Q: The target is a Coat F domain-containing protein from Desulfitobacteriaceae: MTVQADLEKAVAAAQSALGTYETFSASTLDDSAKQMFKEMSSDMERHVALLRGRLAYVTQNNSMNKSLS

The starting design is a 94-residue minibinder: KAEKASEKRLAALKKALLKSAQPGAPSLSEVIPLLEETIRTSSDFVDAVSVYLRRDNPGPRDSETLSELRKGRSKARRYIKMFKDVLKRLKAQA

Backbone model:
């Protein structure tokens, strides 16, 4: 609903995808496939970082934290 | 040319997945549930990023982040298509 909620869902979904790529990498016997899943993990980890950075910015600049004092 | 190199790597992954999951290979029973879960989580990522990207007003200008997320979503869609093709073939063998 909010930008914050949309970003929270995106972070959670990216973390879930990251976890499944890591599991697949650990479970595959083929070295070429294992390396591809590691690359997919690395890319998804970068997307988690981008989404978390955007989430932190949106949360901080919306001044929702000023209501606590 | 960068897109051509990415397609070659994706085709190589598809070939490797089909090879590792051949009938009689010890990993076949593990590959199908992993593919199903991976398709689900990748689809959830695409859907959630799409909801965020559709906002008219995503906050202050951040065109680099939006561009990278669109590229990541495009890659994930291609992974999902390939994973679904592999899954369909493996289930037909089982």

Where do they meet?

A: On a largely helical face of the target. Binder helix 1 covers target A33, M36 and F37, helix 2 runs from target F24 down to D6, and helix 3 lies against target M40, L50 and L51. Structures and outcomes alike are computed, so "better" and "worse" describe a modelled interface that no experiment has checked.

Q: Do the swaps T41→S, F45→L, R55→M and N57→I make this a better binder?

A: No, it is predicted to be far worse, with no reliable bound arrangement. In the starting design, F45 lies against target A13, A14, M44 and H47, T41 hydrogen-bonds to target T20, and R55 forms a salt bridge with target D6. Shrinking the first two and removing that charge may weaken several supports at once.

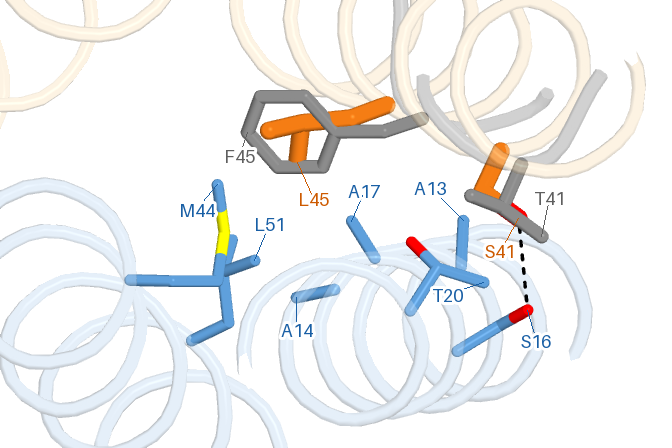
Binder swaps F45→L and T41→S near target A13, A14, T20 and M44, with old side chains gray, new ones orange and target residues blue. Throughout, dashed lines are the polar contacts of just the one model drawn; the text counts only contacts that most of the models share.

Q: What should S20→E do to target engagement?

A: Probably strengthen it. Serine here in helix 1 has no lasting contact. The longer glutamate reaches target loop residues T28 and L29 and hydrogen-bonds to the L29 backbone, which likely explains the gain. This variant becomes the working design.

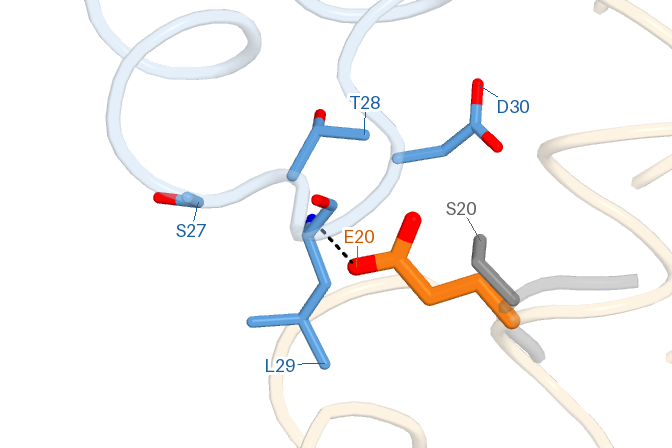
Binder swap S20→E beside target S27, T28, L29 and D30.

Q: Is the K75→R variant better, worse or a tie?

A: A predicted tie. Both side chains reach from helix 3 to form a salt bridge with target D43. Arginine adds a hydrogen bond to target H47 but also comes near the positive target R46, so the effects may cancel. The working design keeps lysine.

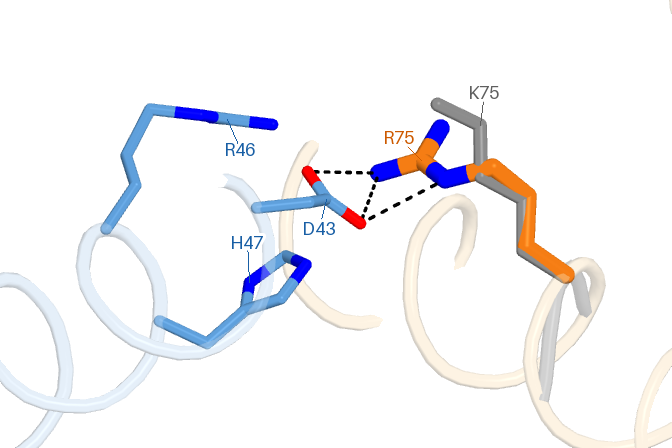
Binder swap K75→R with target D43, R46 and H47.

Q: Do E20→D, E37→D, V49→Q and V51→I improve the binder?

A: No, the prediction is far worse. The shorter D20 hydrogen-bonds to target T28 but no longer reaches the L29 backbone, and D37 only grazes target T20. Q49 gains target L51 and I51 stays on target D6, while binder F45 loses target H47. Lost reach is a plausible cause, though no swap is isolated.

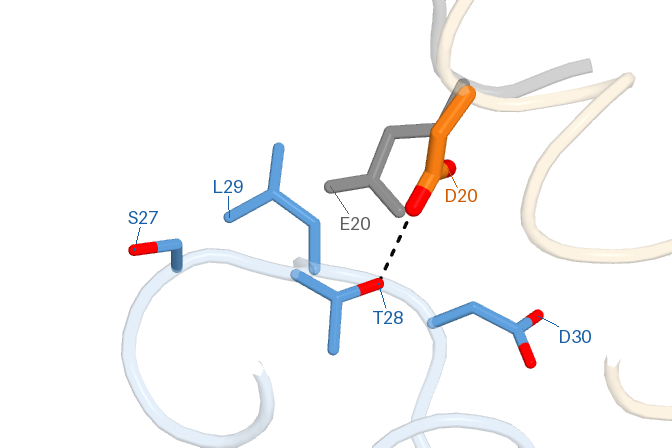
Binder swap E20→D beside target T28, L29 and D30.

Q: What is expected from R9→T, L34→I, L35→E and D44→A?

A: Probably weaker engagement. T9 still touches target M36 but gives up the salt bridge to target E39. In helix 2, I34 keeps target F24 and loses T23, while E35 puts a charge against the nonpolar F24 ring. Either end of the site could contribute to the loss.

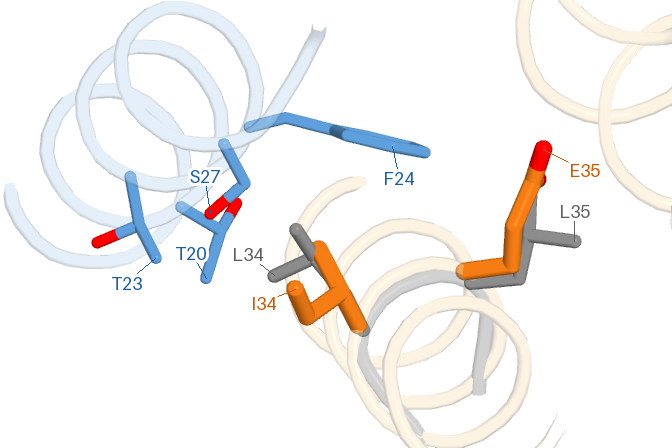
Binder swaps L34→I and L35→E near target T23 and F24.

Q: How would you tag L13→W, A16→E, E37→V and R55→M?

A: Worse, by prediction. W13 reaches target F24 and T28, and E16 hydrogen-bonds to the target loop backbone. But binder L17 loses target F24 and F37, E20 loses target T28, V37 hardly meets target T20, and M55 cannot form a salt bridge. The larger helix 1 residues seem to displace their neighbours' contacts.

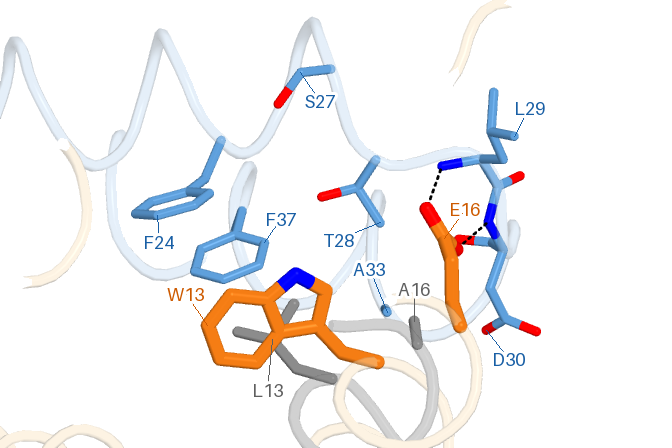
Binder swaps L13→W and A16→E near target F24, T28, L29 and F37, with the old binder laid onto the new pose.

Q: Do L35→T, Y52→L, T65→F and K75→Q give a better binder?

A: Yes, in the prediction they do. T65 in helix 3 only brushes target L50, whereas F65 lies against target L50, L51 and R54. L52 gives up tyrosine's hydrogen bond to target R54 and rests on target D6 and L7. Binder L10, Y79 and F83 also gain contacts.

The added nonpolar packing may outweigh T35 drawing back from target F24 and Q75 losing the salt bridge to target D43, but credit belongs to the group. All four swaps enter the working design.

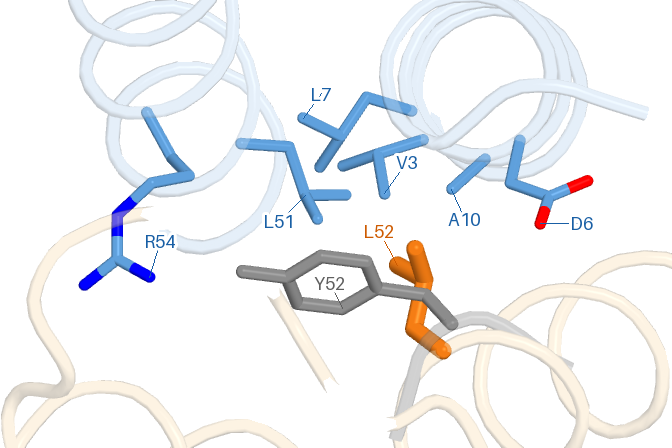
Binder swap Y52→L among target D6, L7, L51 and R54.

Q: What would R61→A do to engagement?

A: Probably nothing. This binder loop arginine has no consistent target contact, and alanine only skims target R54, so there is little to lose or gain. The working design stays as it is.

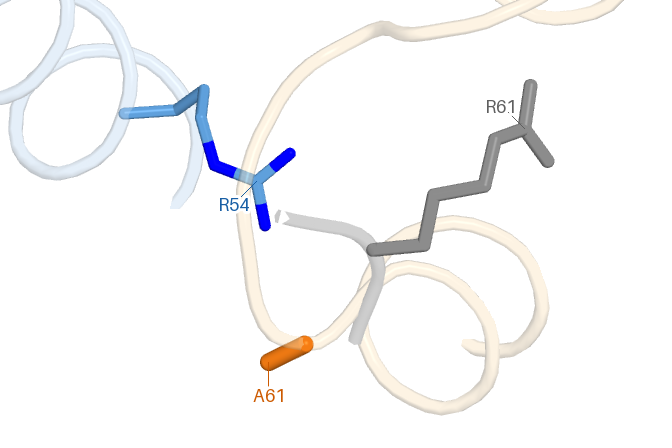
Binder swap R61→A near target R54.

Q: Better, worse or tie for L34→E, R55→M, F65→Y and L69→F?

A: Worse, as modelled. E34 gains a hydrogen bond to target S27, but loses T23 and brings charge next to F24. M55 loses the bonds to target D6 and the M1 backbone. Y65 no longer touches target L51, although F69 does. The new hydrogen bond apparently cannot make up for these losses.

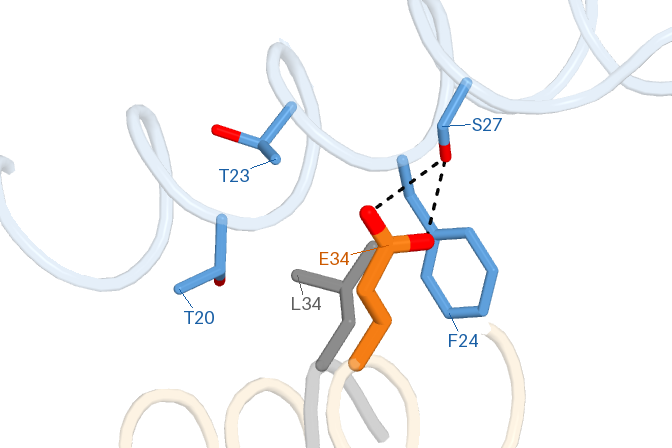
Binder swap L34→E near target T23, F24 and S27.

Q: Is the binder better with L13→V, E20→H, L52→G and F83→W?

A: No, it is predicted to be far worse, and no dependable pose emerges. Valine and glycine remove packing material, and histidine replaces the glutamate that holds the target loop. Tryptophan may be too bulky where F83 fits against target F24, F37 and M40. Without a pose, these remain guesses.

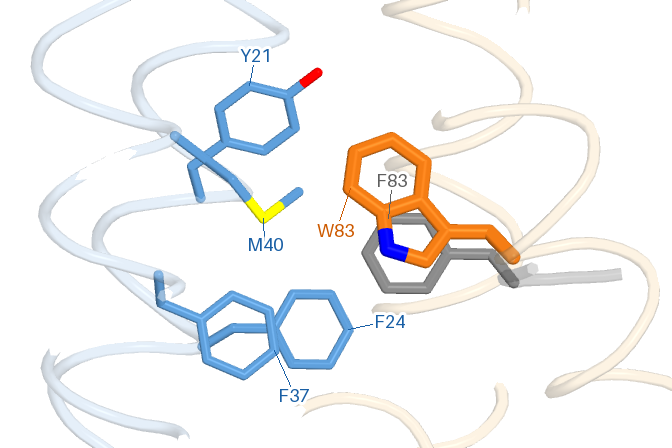
Binder swap F83→W with target Y21, F24, F37 and M40.

Q: Predict the effect of L10→I, L34→A, E68→W and F83→M.

A: Probably much weaker engagement. M83 holds none of phenylalanine's contacts, A34 loses target T23, and I10 scarcely reaches target M36. W68 simply stays on target L50, while binder L69 and Y79 lose target L51 and Y21. Thinner packing around the target's aromatic residues is a likely contributor.

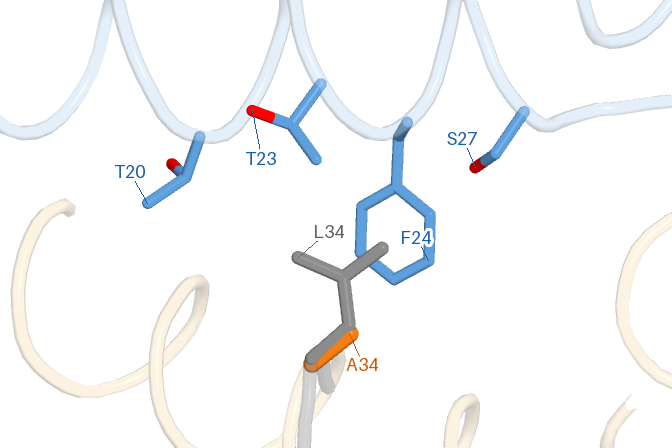
Binder swap L34→A near target T23 and F24.

Q: Which tag fits S42→N?

A: A tie, by prediction. Serine in helix 2 hydrogen-bonds to target Y21, and asparagine keeps that bond while adding some packing against the same residue. Either small polar side chain seems adequate, and serine stays.

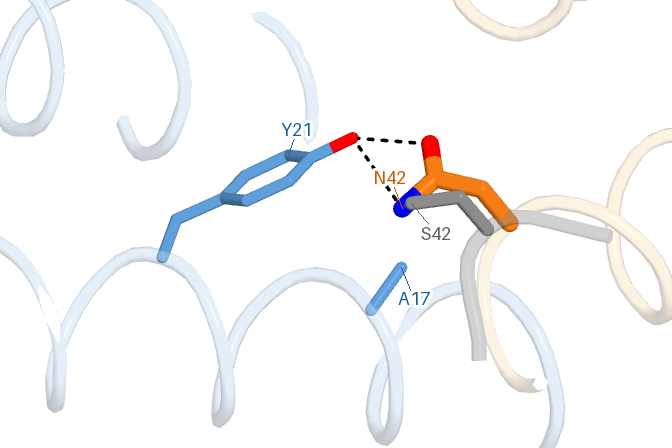
Binder swap S42→N with target A17 and Y21.

Q: Do L10→K, S42→K, L52→H and E68→D help?

A: No, the variant is predicted to be far worse, and its placement on the target is uncertain. The leucines that cover target M36 and L7 become charged or polar, and a long lysine replaces the serine beside target Y21. Burying those groups could be costly, but there are no trustworthy contacts to confirm it.

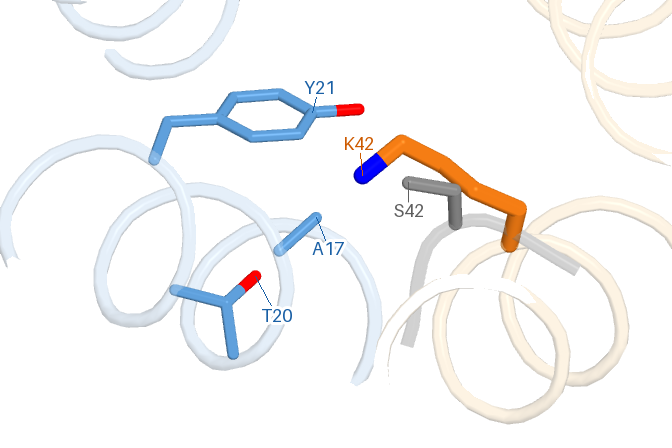
Binder swap S42→K near target A17, T20 and Y21, with the variant laid onto the earlier design's pose.

Q: How should engagement respond to A16→L, L17→F, T38→D and F83→D?

A: It probably weakens greatly. L16 adds target A33 and F17 keeps leucine's partners, but D83 abandons target F24, F37 and M40. D38 hydrogen-bonds to target T20 while sitting against Y21 and F24. Aspartate is costly to strip of water, so it likely suits neither position along this oily patch.

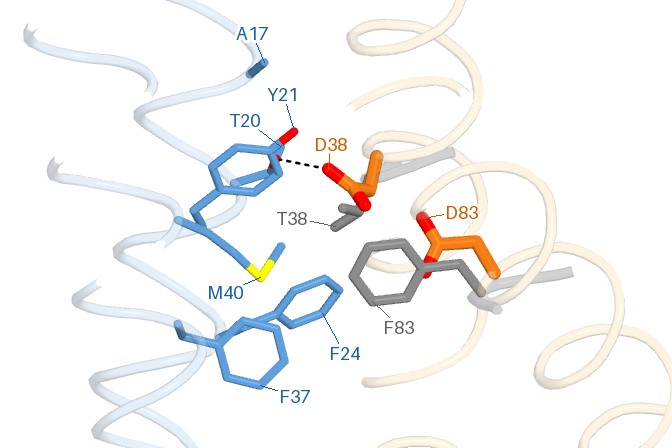
Binder swaps T38→D and F83→D near target T20, Y21, F24, F37 and M40.

Q: What is the tag for L17→M, F45→S, R55→M and N57→Y?

A: Worse, in the models. S45 keeps only target A13, leaving A14, M44 and H47, and nearby binder T41 loses target T20. M55 again lacks arginine's polar bonds. M17 keeps its partners and Y57 gains target V3, which apparently does not compensate.

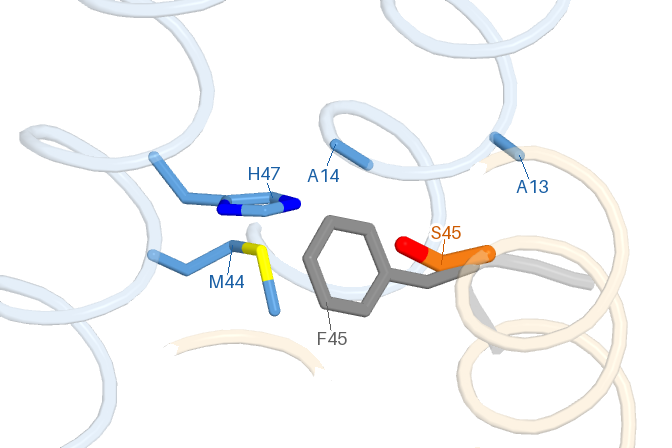
Binder swap F45→S with target A13, A14, M44 and H47.

Q: Do L13→I, L34→F, T38→L and T41→L make a better binder?

A: No, a worse one is predicted. F34 and L38 are larger but reach no new target residues. L41 loses target A17 and threonine's hydrogen bond to T20, while I13 loses target A33 and binder L10 loses target M36. Extra nonpolar bulk seems not to pay where the fit is already close.

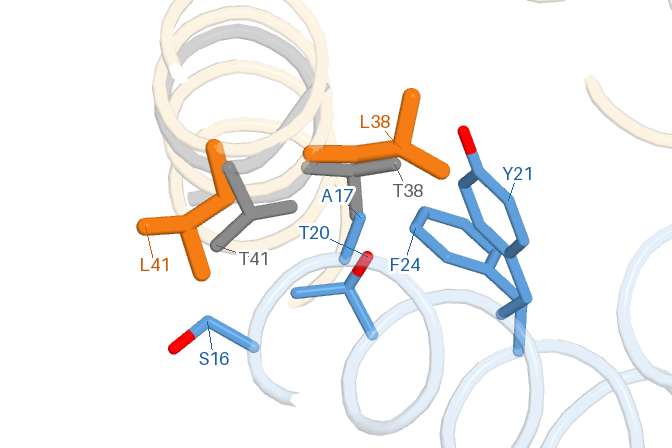
Binder swaps T41→L and T38→L along target S16, A17, T20, Y21 and F24.

Q: Which design is best overall?

A: The working design carrying S20→E, L35→T, Y52→L, T65→F and K75→Q. It is predicted to bind better than the start, with a confidently modelled interface: KAEKASEKRLAALKKALLKEAQPGAPSLSEVIPLTEETIRTSSDFVDAVSVLLRRDNPGPRDSEFLSELRKGRSQARRYIKMFKDVLKRLKAQA

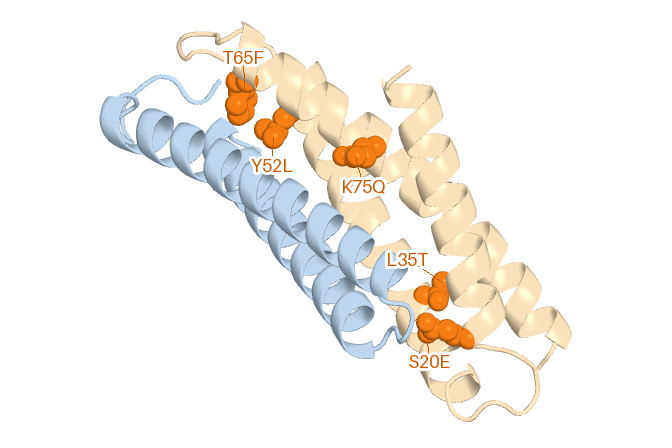
The final complex, with the target pale blue, the binder pale orange and side chains that differ from the start as orange spheres.

Q: What does this target want from a binder?

A: The predictions favor well-fitted nonpolar side chains along its helices: binder L13, L17, L34 and F83 around target F24, M36 and F37, F45 against target A13, A14, M44 and H47, and L52 and F65 toward target L7, L50 and L51.

They also favor polar groups with the right reach: binder E20 to the target loop backbone, T41 to target T20, serine or asparagine at 42 to target Y21, and R55 to target D6. Only E20 improves the prediction as a lone swap, and most other preferences are inferred from grouped swaps. Binder position 61 tolerates alanine, and the best design manages without a salt bridge from 75.

The predictions argue against shrinking F45, replacing F83 or R55, putting charge against the target's aromatic patch, and adding bulk that displaces neighbouring contacts.